# Shaping a minibinder against a Thermus YlxR domain protein

The surface that the binder covered on this YlxR domain-containing protein from Thermus spanned several strands and an adjoining helix. It combined methionine and phenylalanine side chains with many positively charged arginines.

Target sequence: MRHVPLRMCVACRRRRPKGELLRILMTPEGFRLDPTGKLPGRGAYVCPDNPDCWAEKKLRRFAGARAKALSEALWAHLGGKDGQSTHLPAG

The 89-residue starting binder: MTEKELEEIFKVLQGIFEKNKVSFVQFEFEDENYAIDKKGNVKKIENFMDFGLKHEKAIMIQPKEPGMSLKEFLEYLEELIDDYDIIDQ

Structure prediction before any mutation:
Amino acid sequence: MRHVPLRMCVACRRRRPKGELLRILMTPEGFRLDPTGKLPGRGAYVCPDNPDCWAEKKLRRFAGARAKALSEALWAHLGGKDGQSTHLPAG
Amino acid sequence: MTEKELEEIFKVLQGIFEKNKVSFVQFEFEDENYAIDKKGNVKKIENFMDFGLKHEKAIMIQPKEPGMSLKEFLEYLEELIDDYDIIDQ
Repeated sequence: MRHVPLRMCVACRRRRPKGELLRILMTPEGFRLDPTGKLPGRGAYVCPDNPDCWAEKKLRRFAGARAKALSEALWAHLGGKDGQSTHLPAG
Repeated sequence: MTEKELEEIFKVLQGIFEKNKVSFVQFEFEDENYAIDKKGNVKKIENFMDFGLKHEKAIMIQPKEPGMSLKEFLEYLEELIDDYDIIDQ
């Protein structure tokens, strides 16, 4: 069987096919979410379909003090839109 | 991490440095995070992201499970070198 490129989620440590994970690009300016996976540079990966992996506590070993910002970015990108455009209005 | 454990880990990590264009390997061992360069200079780091943001050519290695012994960790590292696609690059 042909080997499928695997990456490990930084939160839950599950290894999954690269295409199933959301890439976090790390640059000297900070981190960026890279949904296409095509930006140059080195990245880390996180499960986009498991909100437990976006929790600050789960990200702390990987991100330290940046875990809160990373969690907020993940929730903003993934959690506010079950269907891409849904976000609760102020209530 | 003891100096003897570091020497054993560094010997295995040579395969990663040789196969990859990386300047550092970050790894977690016994619940502590470390970064090591090609010359074997090691330092304790707070977390992978902060170090990775400052060092574009660093990869990171998390253990398969908590509490891996040195022997288990070394075997895991050799597995990663043989399976290049598991390492975050």

At the outset, the binder's second helix rested M49 and L53 on a patch that included target M26, F31, F62 and R66. Binder E28 formed salt bridges with target R13 and R61, and binder D50 with target R66.

All structures were predicted, and each effect came from comparing modelled interfaces, not from measurement.

## The second helix, fourth strand and flanking loops

The first design combined G52A in the second helix with A58L in a loop. The original residues only grazed target M26 and R42, respectively. The predicted effect was negative. Both larger side chains settled against those partners, but binder M60 lost target F62, so filling these gaps may have disturbed packing elsewhere.

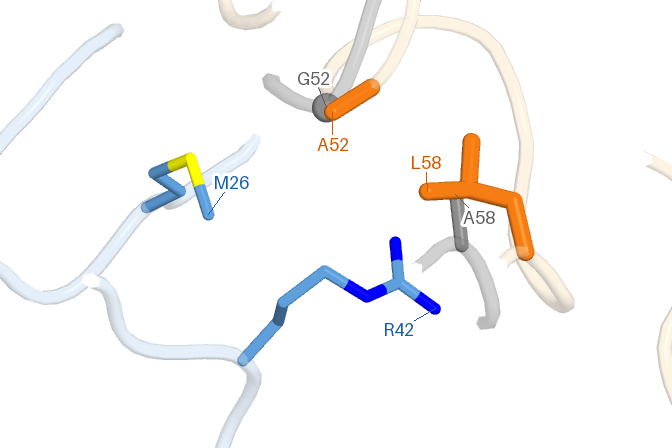
G52A and A58L beside target M26 and R42, with old side chains in gray, new ones in orange and target residues in blue. In every panel, a dashed line is a polar contact in that particular model; the text follows the consensus of the predictions, so the two can differ.

Q62E and K64F were also made in the starting design, where loop residue Q62 touched target M8 and K64 had no stable partner. The calculation disfavored the pair. E62 traded M8 for a salt bridge with target R13, which F64 merely brushed. The new charge pair perhaps failed to offset the lost packing.

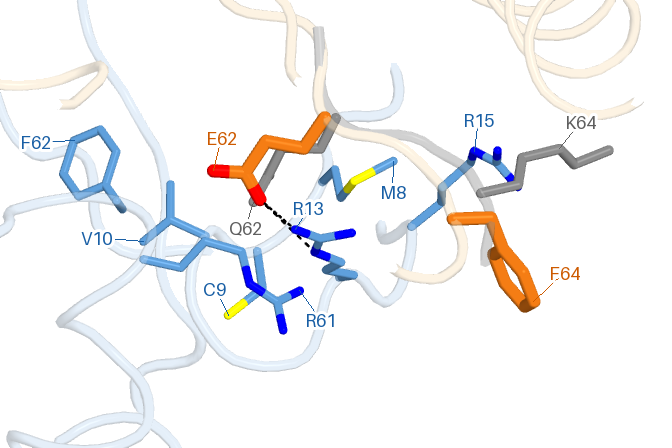
Q62E and K64F near target M8, R13 and R15.

N47W replaced a loop residue lying against target F62, A63 and G64, while M60L replaced a fourth-strand residue touching target A44 and F62. The predicted effect was strongly negative. The binder could not be placed reliably, leaving no contacts to interpret.

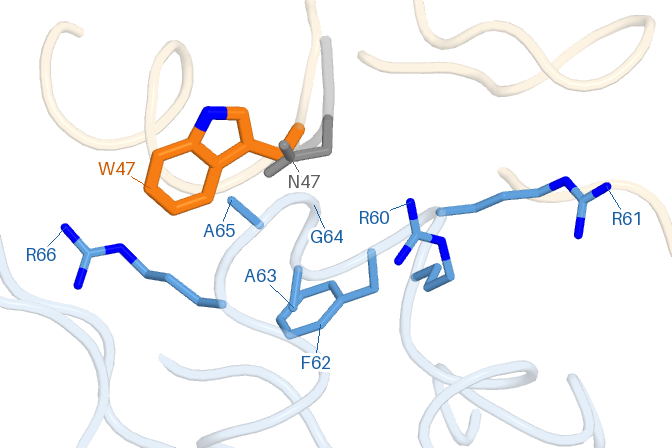
N47W beside target F62, A63 and G64.

E56K and Q62W altered two loops of the starting design. E56 had skimmed target R42, and Q62 had rested on target M8. The calculation favored this design, which became the best so far. K56 reached target P28, and W62 spread across target M8, V10 and F62. A broad indole ring plausibly suited that nonpolar patch, although its contribution could not be separated from the charge reversal at position 56.

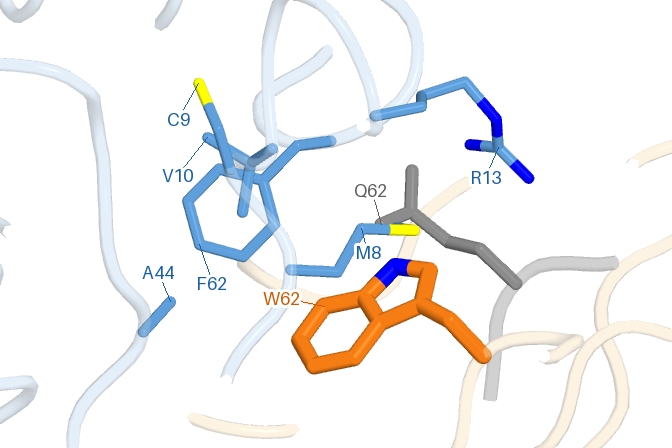
Q62W with target M8, V10 and F62.

From this new baseline came M49A and W62F. M49 had lain among target F31, F62, A63 and R66, and W62 on target M8, V10 and F62. The pair was heavily disfavored. A49 kept the backbone hydrogen bond to target F62 but no longer reached A63 or R66. The binder's new phenylalanine met target R13 and lost target F62. Both smaller side chains probably covered the surface less completely.

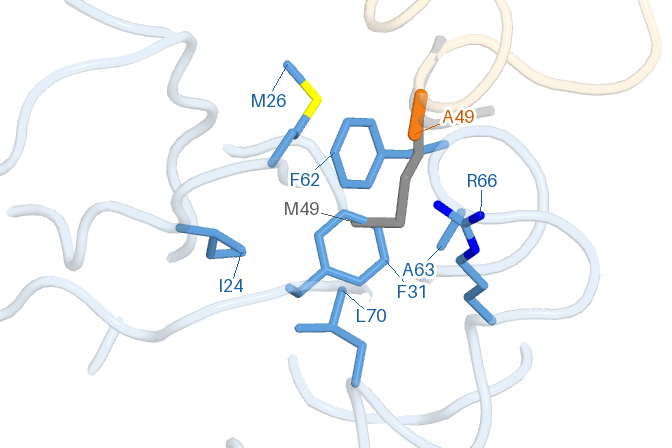
M49A among target F31, F62, A63 and R66.

L53I changed a helix residue touching target M26, G30 and R66, and I59A shortened a strand residue at the fringe of target R42. A large negative effect was predicted. I53 kept its partners and added target P28, but binder Y76 lost its hydrogen bond to target R15, and binder Q89 its bonds to target R23 and G43. The changes may have shifted how the whole binder sat.

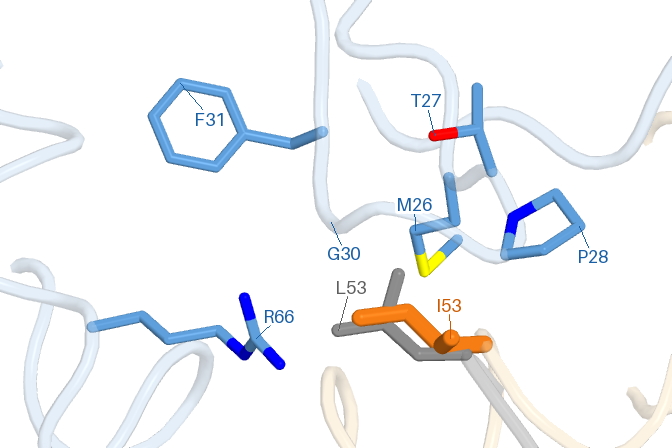
L53I near target M26, P28, G30 and R66.

## The binder's C-terminus

D85E and Q89E were made together. In the best design so far, D85 in the fourth helix touched target P5 and made a backbone hydrogen bond with target R7. The terminal Q89 had backbone hydrogen bonds with target R23, G43 and Y45. The calculation strongly disfavored the changes. E85 preserved its contacts, but E89 lost its bonds and binder D88 let go of target R7. Extra negative charge apparently could not replace this network, even near arginines.

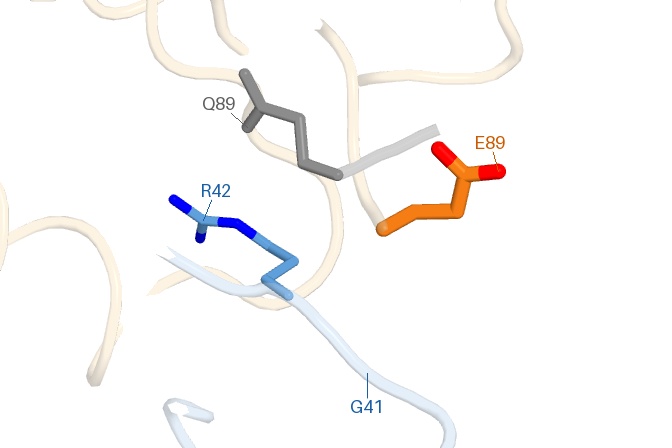
Q89E near target G41 and R42, with the old binder overlaid on the new pose.

D85E was then paired with Q89Y, replacing the same two hydrogen-bonded residues. The predicted effect was strongly negative. E85 moved to target L6, bonding to its backbone, while Y89 only grazed target G41. Both replacements of Q89 thus lost the terminal bonds, a plausible cause, though the shared D85E could also have contributed.

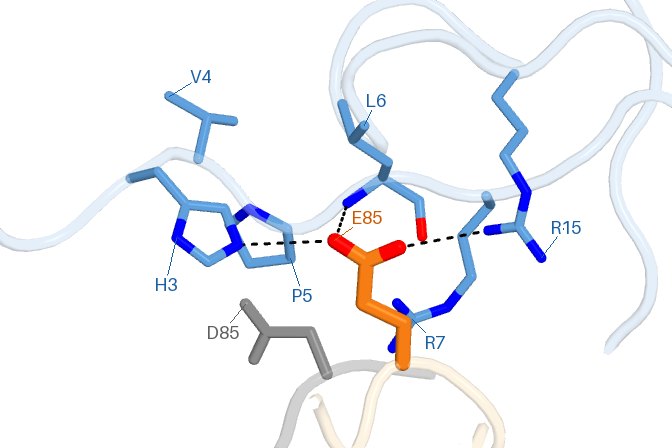
D85E near target P5, L6 and R7, with the old binder overlaid on the new pose.

## The loops on either side of the second helix

K56S and K57E replaced adjacent loop lysines. K56 had leaned on target P28, while K57 had no lasting contact. The predicted effect was large and positive, and both changes joined W62 in the best design so far. S56 touched target T27, and E57 made a backbone hydrogen bond with target R42. Binder L53, I59 and M60 gained contacts with target F31, R42 and G43, respectively. Making the loop less positive may have let it settle against this arginine-rich surface, but neither change was tested alone.

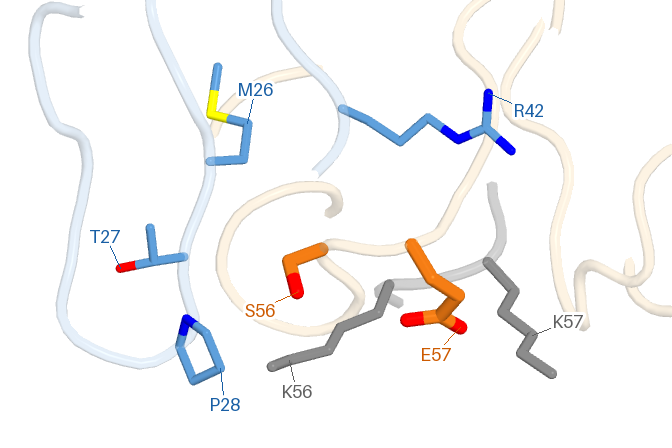
K56S and K57E beside target T27, P28 and R42.

N47D and K64A were introduced into that design. N47 had rested on target F62 and A63, and K64 had brushed target R15. The calculation weighed heavily against them. D47 shifted to target G64 and bonded to the backbone of target A65, while the recently gained contacts of binder L53, E57 and I59 vanished. A local shift may have spread along the helix.

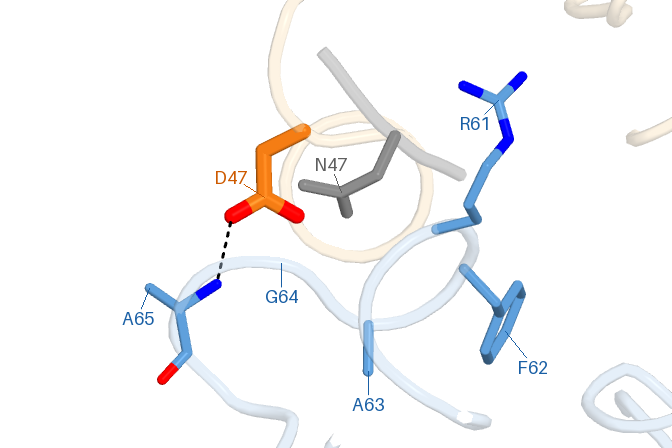
N47D beside target F62, A63, G64 and A65.

L53F enlarged the residue lying among target M26, G30, F31 and R66, and S56N replaced the serine on target T27. This design was strongly disfavored. F53 retained the same partners, but N56 left T27 and binder E57 lost its bond to target R42. Added bulk at either position could have displaced the loop.

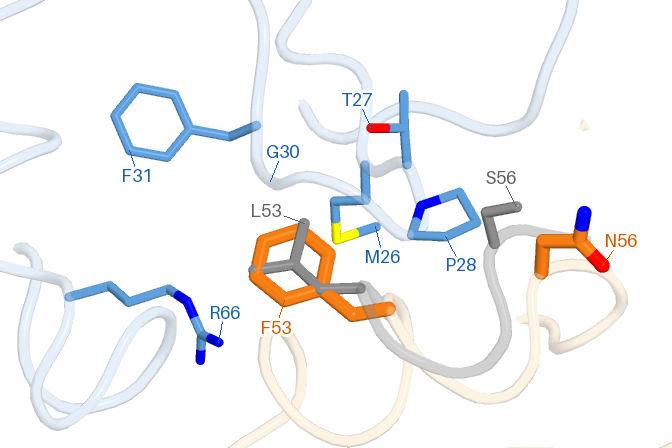
L53F and S56N near target M26, T27, F31 and R66.

N47T and K64Q revisited the asparagine on target F62 and A63 and the lysine skimming target R15. The predicted effect was markedly negative. T47 held only A63, and Q64 made glancing contacts. Binder L53 lost target F31, and binder E57 and I59 lost target R42. Since threonine is neutral, the similar losses with N47D were probably not due to its charge alone.

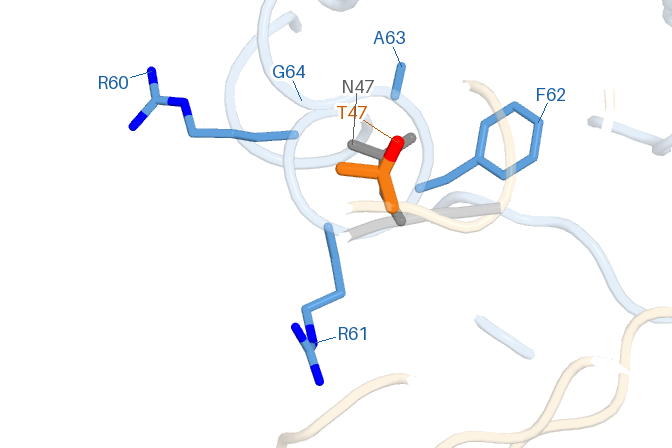
N47T beside target F62 and A63.

## The first strand and the helix face

E28Y replaced the first-strand glutamate that paired with target R13 and R61, while S56T added a methyl group beside target T27. The calculation strongly disfavored the combination. Y28 lay against R61 and hydrogen-bonded to it, and T56 touched target T27 and P28. A neutral tyrosine cannot form salt bridges, which offered a likely explanation, although S56T may have shared the cost.

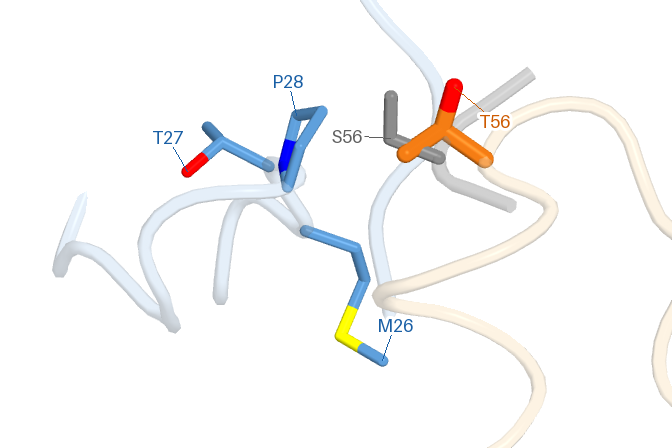
S56T near target M26, T27 and P28.

N47L and M49F came next. N47 had touched target F62 and A63, and M49 had nestled among those residues and target M26, F31, R66 and L70. A large negative effect was predicted, and no dependable binding arrangement emerged. A rigid ring might fit that pocket less well than flexible methionine, but there were no contacts to confirm it.

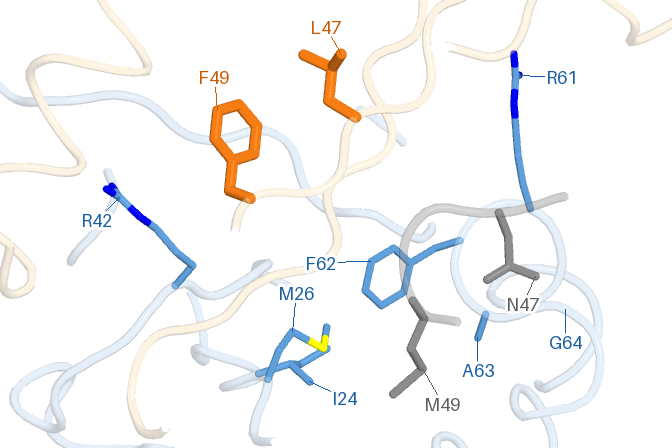
M49F and N47L near target M26, F62 and A63, with the variant overlaid on the earlier design's pose.

N47E changed the same neighbor of target F62 and A63, and Y84A trimmed a fourth-helix residue with no persistent target contact. The design was heavily disfavored. Like D47, E47 moved to target G64 and the backbone of A65, with the same losses at binder L53, E57 and I59. The repetition pointed toward position 47, although removing Y84 might also have affected the binder's fold.

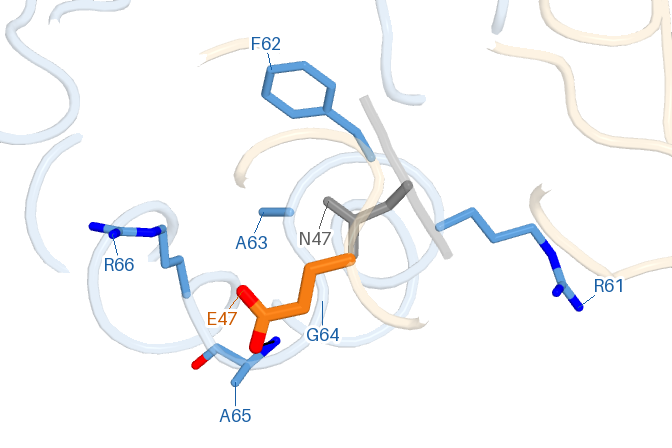
N47E beside target F62, A63, G64 and A65.

G52E and L53F altered neighbors in the second helix. G52 had scarcely reached target M26, while L53 had covered target M26, G30, F31 and R66. The predicted effect was strongly negative. E52 pressed against M26, F53 exchanged target F31 for T27, and binder D31 lost its salt bridge with target R61. This face of the helix may have had little room for extra volume.

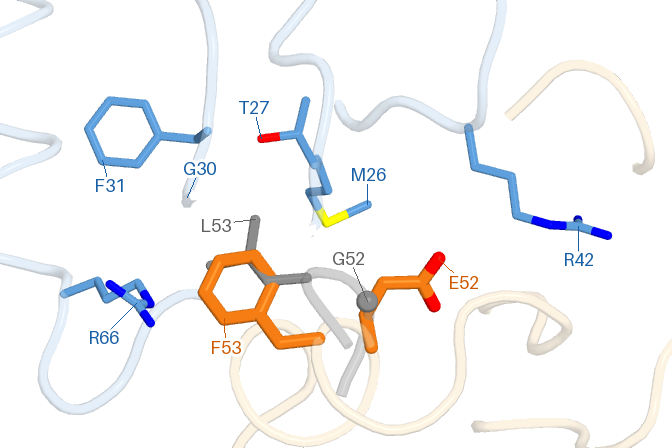
L53F and G52E near target M26, T27, F31 and R66.

D50Y replaced the helix aspartate paired with target R66, and I59Y the strand residue resting on target R42. The calculation disfavored them by a wide margin. Y50 only brushed R66, and Y59 found no stable partner. Each tyrosine gave up an interaction with an arginine, and either loss could have mattered.

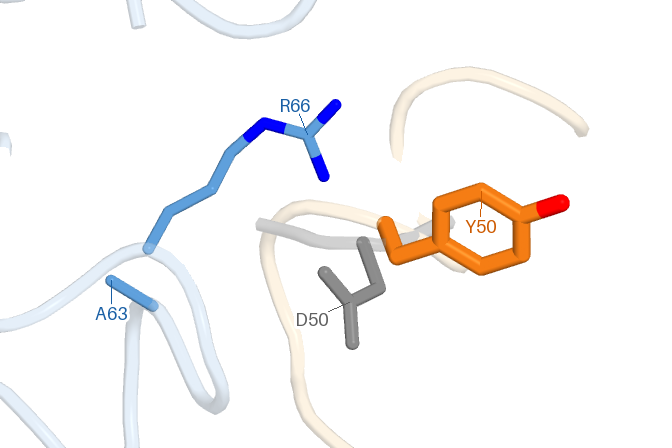
D50Y near target A63 and R66.

L53F was also combined with M60L. L53 had sat among target M26, G30, F31 and R66, and M60 against target G43. The predicted effect was large and negative, and the binder's placement was too uncertain to explain it. Both designs containing M60L behaved this way, whereas the other L53F designs could be placed, which cast suspicion on M60L without isolating it.

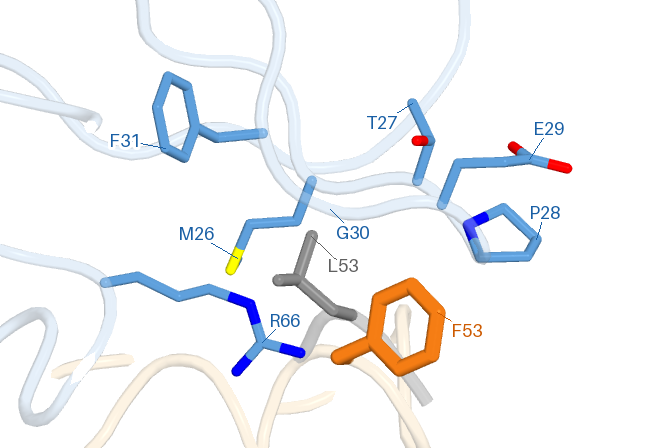
L53F near target M26, G30, F31 and R66.

## The interface as a whole

The best design overall carried E56S, K57E and Q62W relative to the start, and the calculation strongly favored it over that sequence. Its interface was predicted with confidence.

Final sequence: MTEKELEEIFKVLQGIFEKNKVSFVQFEFEDENYAIDKKGNVKKIENFMDFGLKHSEAIMIWPKEPGMSLKEFLEYLEELIDDYDIIDQ

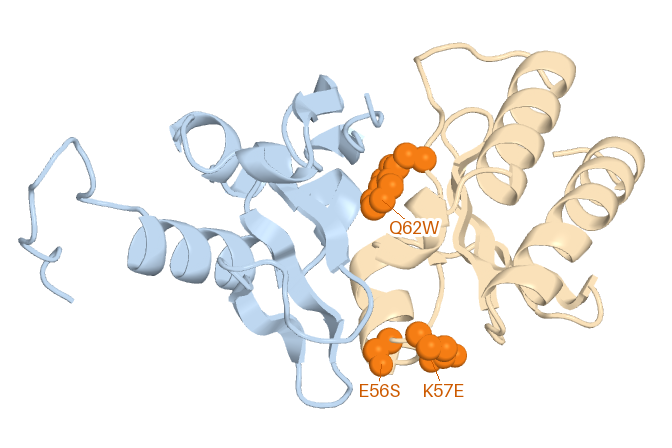
The final complex, with the target in pale blue, the binder in pale orange and side chains that differ from the start as orange spheres.

Because changes always came in pairs, preferences at single positions remained inferences. The predictions favored a closely fitted nonpolar center: flexible binder M49 in the pocket around target F31 and F62, leucine at position 53 against target M26, and tryptophan at 62 across target M8, V10 and F62. They also favored keeping binder N47, I59 and M60 alongside it.

Around that center, the predictions favored acidic residues facing the target's arginines, with binder E28 at R13 and R61, D31 at R61, D50 at R66 and D85 at R7. Near target T27 and R42, a small serine and a glutamate at binder positions 56 and 57 were preferred to two lysines. Glutamine at 89 preserved the terminal hydrogen bonds.

The calculation disfavored designs that shrank the main nonpolar side chains, crowded the second helix, exchanged salt-bridging acids for tyrosine, or replaced binder N47, M60 or Q89.